Designing a minibinder against ribosomal protein L7Ae/L30e/S12e/Gadd45

The target is ribosomal protein L7Ae/L30e/S12e/Gadd45 from Thermohalobacteraceae.

Target sequence: MKRIYSMLGLGRKAGFIETGGTACELSIKKKKCNLLIIAINASQNTKDKFMSLCKRYKIKYILFGDKELLGKSTGKESISIIAITDKQFTESLIKKLST

Starting binder sequence: MKKKKKLSKKTKKLLKKLKKAFKKAIHALLRLEDSSDNPEAVEEFFSTFEEFSNALEDFIKSAKKSGEAVKKYAKAIIKDLFQILKIAKSALKQ

A model of the two together, with the target as the first chain:
């Protein structure tokens, strides 16, 4: 899924994503998050926290990617969670993940 | 952007326009990938890409006297411009 990592990099620069625990949590609570991406190798504590938040606030989430690759694609060393805050970007990502 | 706040009023305005044009170009790219055989999607992409390219050129010209952080930012956006073209070329082959 090399194209997904490239798209995440462009999405970050366009202002379509939030990274980091605090920013992602705020985006979920303020209902600005359209899709949350949780790295497959994120810690269980991180998975439990953010899955619970997404269920509470009715935010869609997926388990995708490796935290080091997600970090690299978005300009950080390692990222366990990414919030997508643009509707059209979300729709495009979901479509690519379904095919 | 946090480190260099000494942009002129004109340069700040051009940066804002550049960021807006970048978002438009990404949205048009997404539509192009989704509908690469639709002439309207193709036309929209090239129109928004031209707007993005012009906004980048205007920003660079205005920021020539700015510090190294601004120059590095501009270089990064130029790389993004070429990455957008690469993705668009791939979509049009389909």
């Amino acid at each position: 899924m090399k194209r997904i990592y490239s798209m995440l990099g462009l999405g970050r620069k366009a202002g379509f994503i939030e990274t980091g625990g605090t920013a992602c949590e705020l985006s979920i609570k303020k209902k600005k998050c359209n899709l949350l991406i949780i790295a497959i190798n994120a810690s269980q504590n991180t998975k439990d926290k953010f899955m619970s938040l997404c269920k509470r606030y009715k935010i869609k989430y997926i388990l995708f990617g490796d935290k080091e690759l997600l970090g690299k694609s978005t300009g950080k060393e390692s990222i366990s969670i990414i919030a997508i805050t643009d509707k059209q970007f979300t729709e495009s990502l979901i479509k690519k993940l379904s095919t | 952007m946090k480190k260099k706040k000494k942009l002129s009023k004109k340069t700040k305005k051009l940066l804002k326009k550049l960021k807006k044009a970048f978002k438009k170009a990404i949205h048009a790219l997404l539509r192009l990938e989704d509908s690469s055989d639709n002439p309207e999607a193709v036309e929209e992409f090239f129109s928004t890409f031209e707007e993005f390219s012009n906004a980048l050129e205007d920003f660079i010209k205005s920021a020539k006297k700015s510090g190294e952080a601004v120059k590095k930012y501009a270089k990064a956006i130029i790389k993004d411009l070429f990455q957008i073209l690469k993705i668009a070329k791939s979509a049009l082959k389909q």

Every structure and outcome described here is a computational prediction, and none has been measured.

Round 1. The binder mutations are E33M+A76K. E33, in helix 1, forms salt bridges with target R3 and K96, while A76, in helix 3, only grazes target K13. The variant ranks far worse than the starting design and is not kept. It cannot be placed on the target with confidence, so there are no new contacts to read. Methionine gives up the charge that pairs with two basic residues, and lysine brings a positive charge close to K13. Either could be responsible.

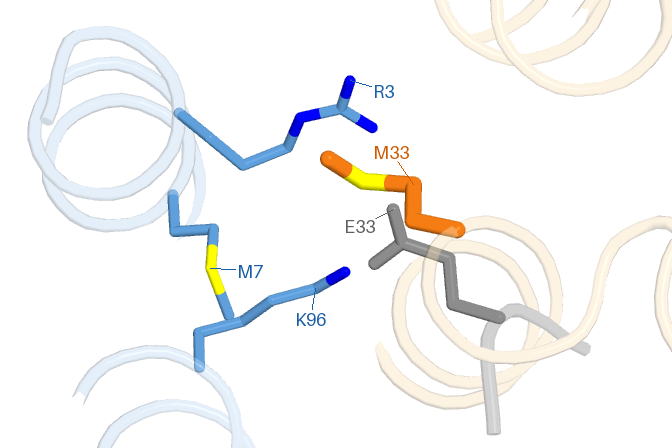
E33M with target R3, M7 and K96; in the close-ups the old side chain is gray, the new one orange and the target's residues blue. In every panel, a dashed line is a polar contact in that particular model; the text goes by what most predictions agree on, which may be fewer bonds.

Round 2. D34H+Q83S changes one residue in helix 1 and one in helix 3. Binder D34 lies against target K95 and forms a salt bridge with it, and binder Q83 rests on target L10. The modelled interaction gets weaker, and the starting design stays. The variant's position on the target is uncertain. A mostly neutral histidine is probably a poorer partner for lysine, and the short serine would cover less of L10, but the two effects cannot be separated.

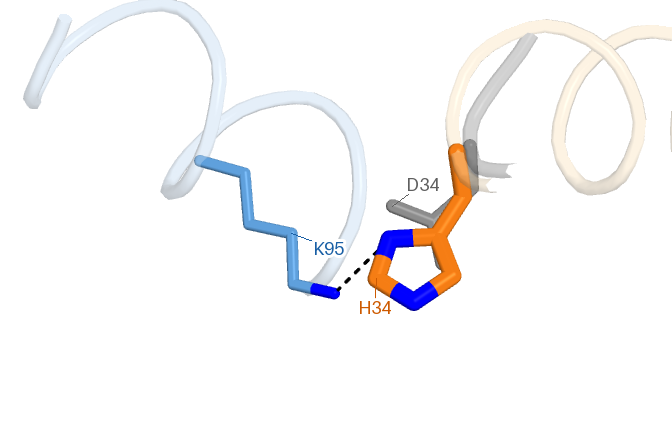
D34H beside target K95.

Round 3. K23E+D34Y falls entirely within helix 1, where binder K23 touches target A14 and F16 and binder D34 pairs with target K95. By the score, this variant is far inferior and is dropped. No reliable complex emerges. Glutamate reverses a charge and offers less hydrocarbon to the nonpolar A14 and F16, while tyrosine swaps a small acid for a bulky neutral ring. Either or both may matter.

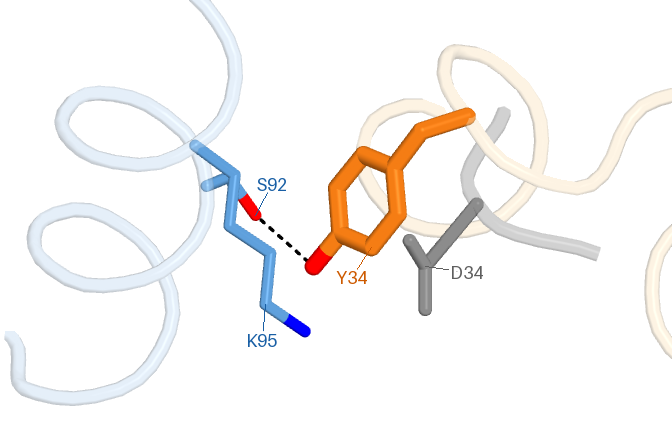
D34Y with target S92 and K95.

Round 4. The single mutation R31N replaces a helix 1 arginine that hydrogen bonds to target Q88. The ranking is essentially unchanged, and R31 stays. The shorter asparagine makes only glancing contact with Q88, which suggests that the arginine's hydrogen bond contributes little.

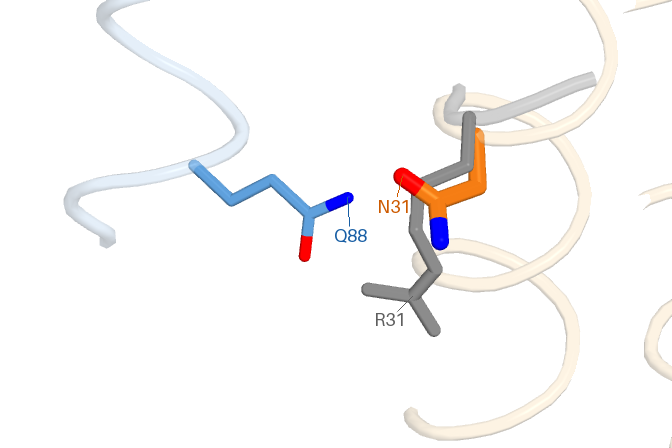
R31N next to target Q88.

Round 5. L30M alters the helix 1 leucine that sits against target Q88, F89 and S92. The variant scores level with the starting design and is not adopted. M30 keeps F89 and S92, leaves Q88 and reaches target M7 and L93. Nearby, binder I26 gains contact with target F89, and binder L29 with target M7. Binder H27 trades its backbone hydrogen bond with target Q88 for another hydrogen bond to the same residue, and binder D34 loses its salt bridge to target K95. This largely nonpolar site seems to accept another flexible hydrophobic side chain, with gains and losses perhaps cancelling.

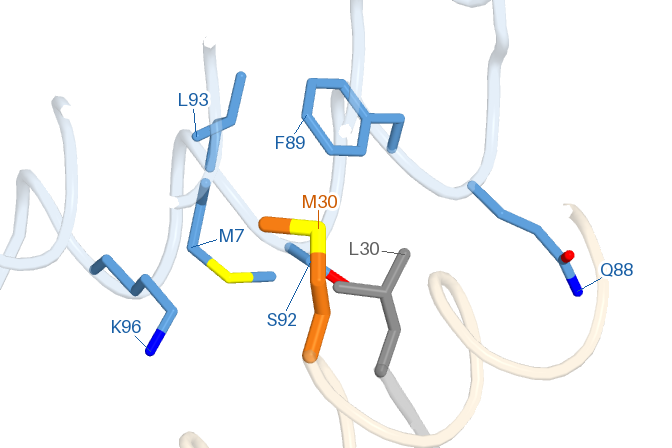
L30M among target M7, Q88, F89, S92, L93 and K96.

Round 6. I84F puts an aromatic ring in helix 3, where the isoleucine contacts target L10. The modelled interaction gets much weaker, so I84 is retained. The prediction does not settle on a trustworthy binding mode. Both side chains are hydrophobic, so shape is the likelier problem: the ring may crowd L10 or disturb the fit between the binder's own helices.

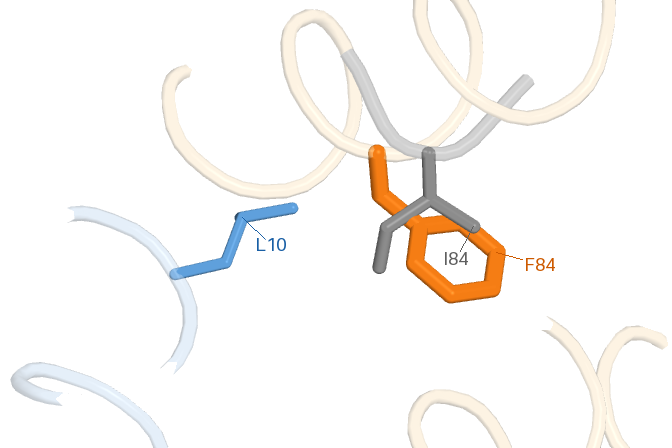
I84F beside target L10.

Round 7. D80Q+I84L changes two helix 3 residues that both touch target L10. D80 also lies against target K13 and forms a salt bridge with it. The pair ranks far worse and is discarded, with no dependable placement to inspect. Glutamine removes the charge facing K13, and leucine moves the branch point of the side chain at 84. Together with round 6, this is consistent with a need for isoleucine's shape, although D80Q alone could account for the loss.

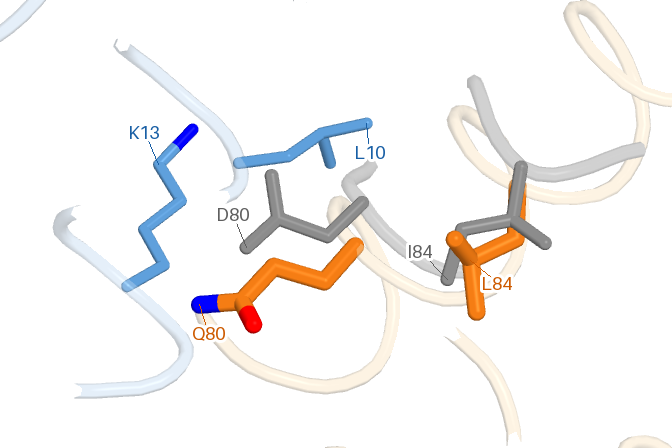
D80Q+I84L with target L10 and K13.

Round 8. L30R introduces a long, charged side chain where the binder's leucine meets target Q88, F89 and S92. The result is far inferior by the score, and L30 stays. The variant has no confidently predicted complex. Since methionine is tolerated here, the likely cause is the cost of burying a bulky charged group against F89 and its neighbours.

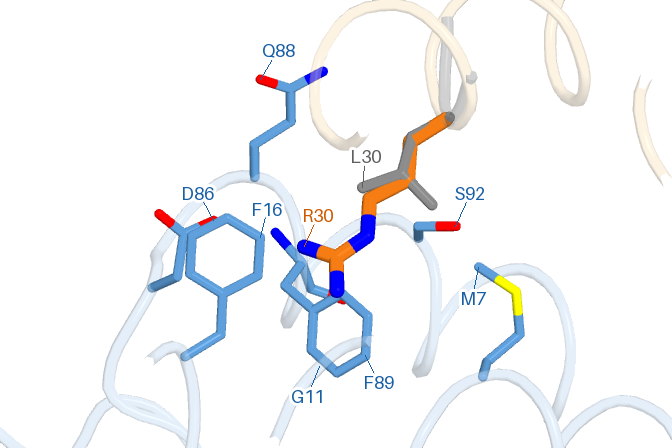
L30R, laid onto the earlier design's pose, with target M7, G11, F16, D86, Q88, F89 and S92.

Round 9. In I26T+D34A, both mutations lie in helix 1. Binder I26 nestles against target L10 and F16, and binder D34 pairs with target K95. This variant ranks far below the starting design and is set aside. How it would sit on the target is unresolved. Threonine brings a hydroxyl and less bulk to a hydrophobic patch, and alanine removes the salt bridge. All three replacements of D34 accompany a loss, but each comes with a second mutation, so its own role remains uncertain.

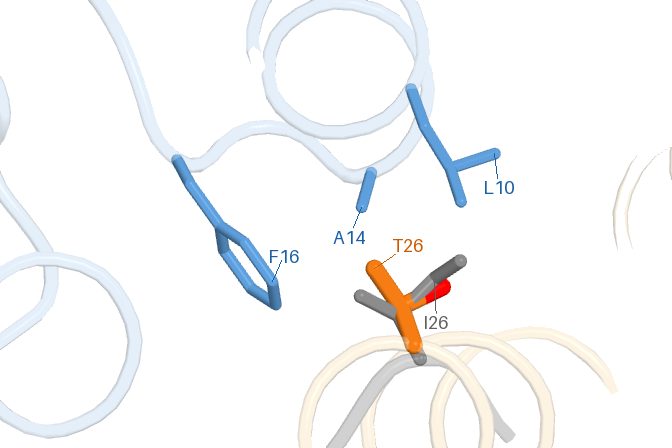
I26T with target L10, A14 and F16.

Round 10. Q83L replaces the helix 3 glutamine that rests on target L10. The modelled interaction gets stronger, and this variant becomes the best design so far. L83 contacts the same target residue, so the gain probably comes from the character of the contact: leucine against leucine buries nonpolar surface without shielding a polar amide from water. The small, polar serine, part of the weaker pair in round 2, fits that reading.

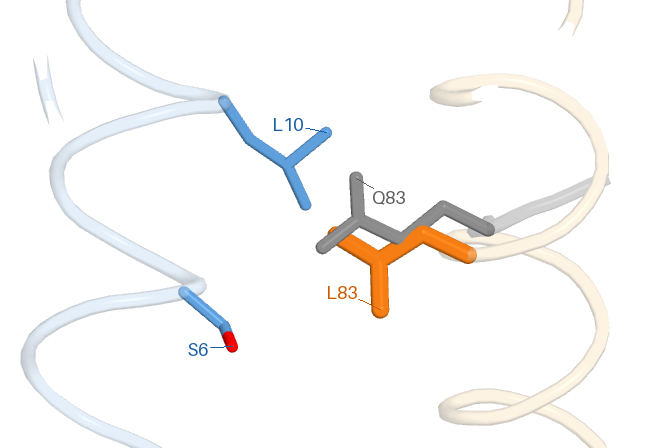
Q83L with target S6 and L10.

Round 11. E50K+A76E is made on the design carrying L83. Binder E50, in helix 2, has no persistent contact with the target, and binder A76 just brushes target K13. The variant ranks better, and both mutations are carried forward. K50 also makes no lasting target contact, whereas E76 now lies along K13. A longer, acidic side chain beside that lysine is the most plausible source of the gain, and it agrees with the poor result of the pair containing A76K. An indirect contribution from E50K cannot be excluded.

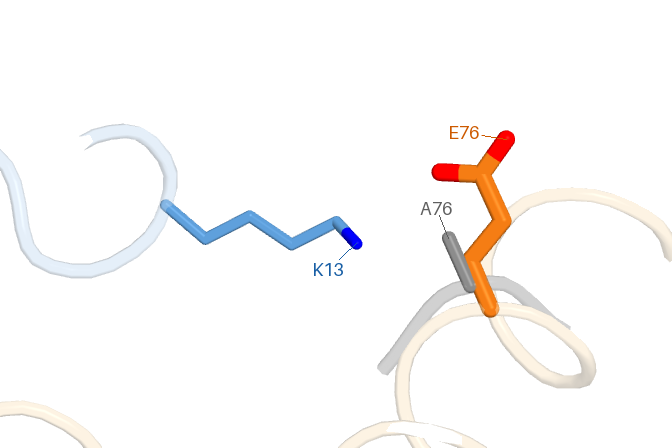
A76E beside target K13.

Round 12. F22E+E33L changes two helix 1 positions. Binder F22 leans on target K13 and A14, and binder E33 bridges target R3 and K96. Compared with the best design so far, the modelled interaction is much weaker, and neither mutation is kept. The complex is too uncertain to yield contacts. Glutamate might pair with K13, but it sacrifices the ring's broad nonpolar surface, while leucine cannot form either salt bridge. As in round 1, a hydrophobic residue at 33 accompanies a large loss without being isolated as its cause.

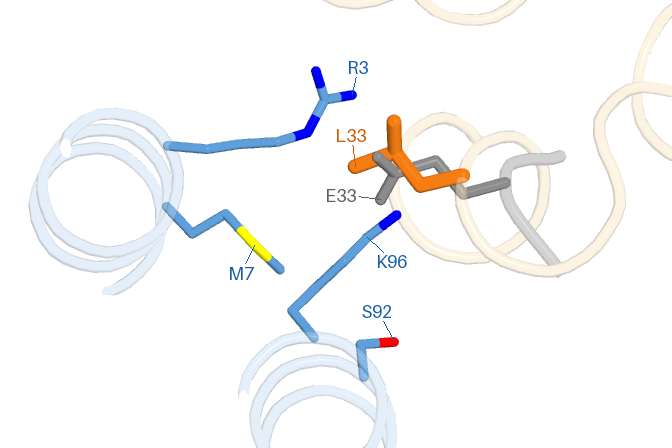
E33L with target R3, M7, S92 and K96.

Round 13. The mutations are I26L+R31T, again in helix 1. Binder I26 touches target L10 and F16, and binder R31 hydrogen bonds to target Q88. The variant is superior by the score and becomes the best design so far, with both mutations retained. L26 touches the same two residues and T31 also hydrogen bonds to Q88, so the contacts do not explain the gain. Leucine may fit the patch better or favor the helix more than isoleucine does, but neither mutation can be credited alone.

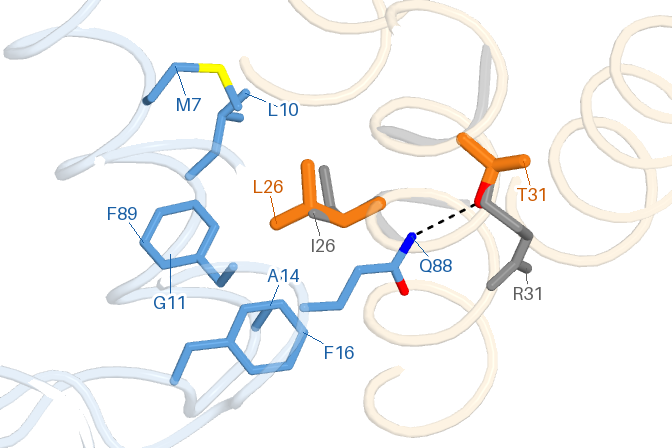
I26L+R31T with target M7, L10, G11, A14, F16, Q88 and F89.

Round 14. E43K+S62E alters two helix 2 residues, neither in regular contact with the target. The ranking hardly moves, and the round 13 design stays. K43 and E62 likewise make no stable target contacts, which probably explains the neutral result. Binder E76 loses its contact with target K13 in this model, at no evident cost.

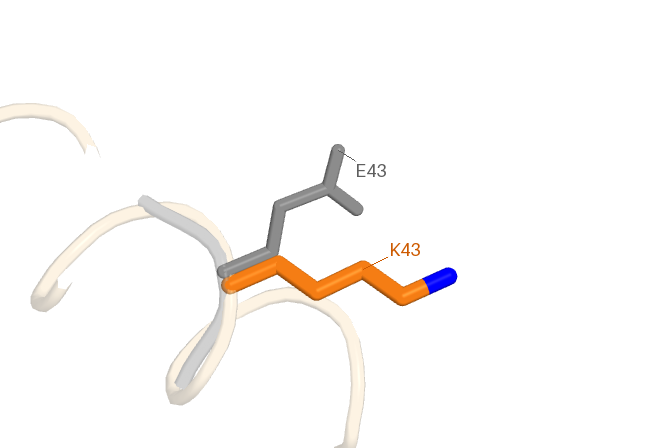
E43K, with no target residue close enough to be drawn.

Round 15. F22Y+E33D makes two conservative swaps in helix 1. In the best design so far, F22 contacts target L10, K13 and A14, and E33 forms salt bridges with target R3 and K96. The modelled interaction is about as strong as before, and the mutations are not adopted. Y22 keeps the ring's contacts and adds a hydrogen bond to the backbone of L10, while D33 keeps both salt bridges. Binder D34 loses its salt bridge to target K95, but gains a backbone hydrogen bond with it, as well as contact and a hydrogen bond with target S92. Preserving the ring and the acid appears sufficient, in contrast to round 12, and the added hydrogen bonds bring no net benefit.

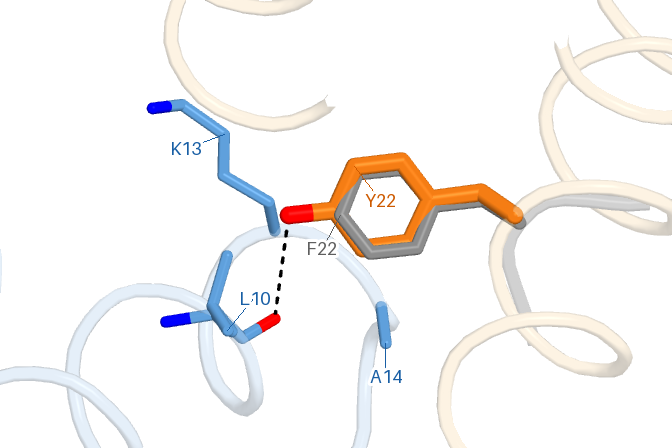
F22Y with target L10, K13 and A14.

Round 16. N54K+Q94N changes a helix 2 residue and the binder's C-terminal loop residue, neither of which consistently touches the target. The variant ranks about the same and is not kept. The new side chains form no lasting target contacts either, so these positions probably have little bearing on the interface.

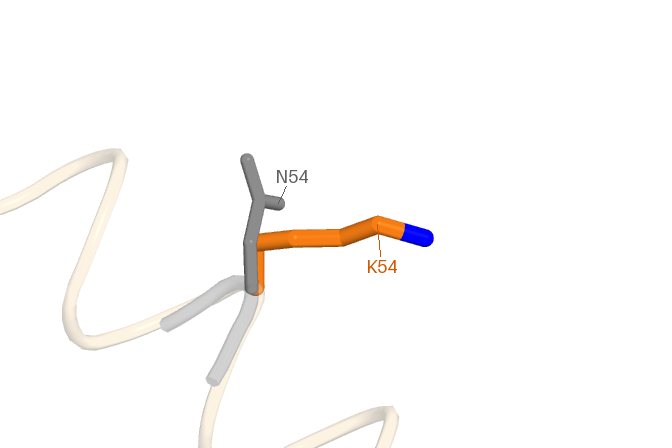
N54K, with no target residue near enough to be shown.

The best design overall comes from round 13 and carries I26L+R31T+E50K+A76E+Q83L. It ranks far better than the start, and its interface is predicted with confidence.

Final binder sequence: MKKKKKLSKKTKKLLKKLKKAFKKALHALLTLEDSSDNPEAVEEFFSTFKEFSNALEDFIKSAKKSGEAVKKYAKEIIKDLFLILKIAKSALKQ

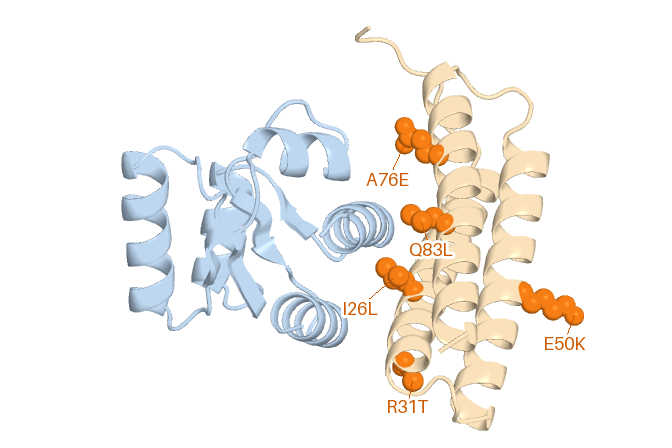
The whole final complex, with the target pale blue, the binder pale orange and the side chains that differ from the start as orange spheres.

The predictions favor a hydrophobic centre built from binder helices 1 and 3. Target L10 is its hub, touched by binder F22, L26, D80, L83 and I84. Binder K23, L26 and H27 cover target F16, and binder L30 meets target Q88, F89 and S92. The preferred side chains are an aromatic ring at 22, leucine at 26 and 83, leucine or methionine at 30, and isoleucine at 84. Q83L is the only improvement traced to a single mutation.

Around this centre, the models favor acids facing the target's basic residues. Glutamate or aspartate at binder position 33 pairs with target R3 and K96, and binder D34 pairs with target K95, although that bridge can lapse without a drop in rank. In the final model binder E76 forms the salt bridge to target K13 that D80 makes at the start, with binder I77 also touching K13 and binder I87 touching target R3. Binder H27, never varied, hydrogen bonds to target D86 and Q88. Position 31 accepts several polar residues, and the helix 2 positions tried appear permissive.

The clearest things to avoid are arginine at 30 and phenylalanine at 84, each heavily penalized in the predictions on its own. Evidence from paired mutations also argues, less firmly, against removing the acids at 33, 34 or 80, placing lysine at 76, placing glutamate at 22 or 23, or using small polar residues at 26 or 83.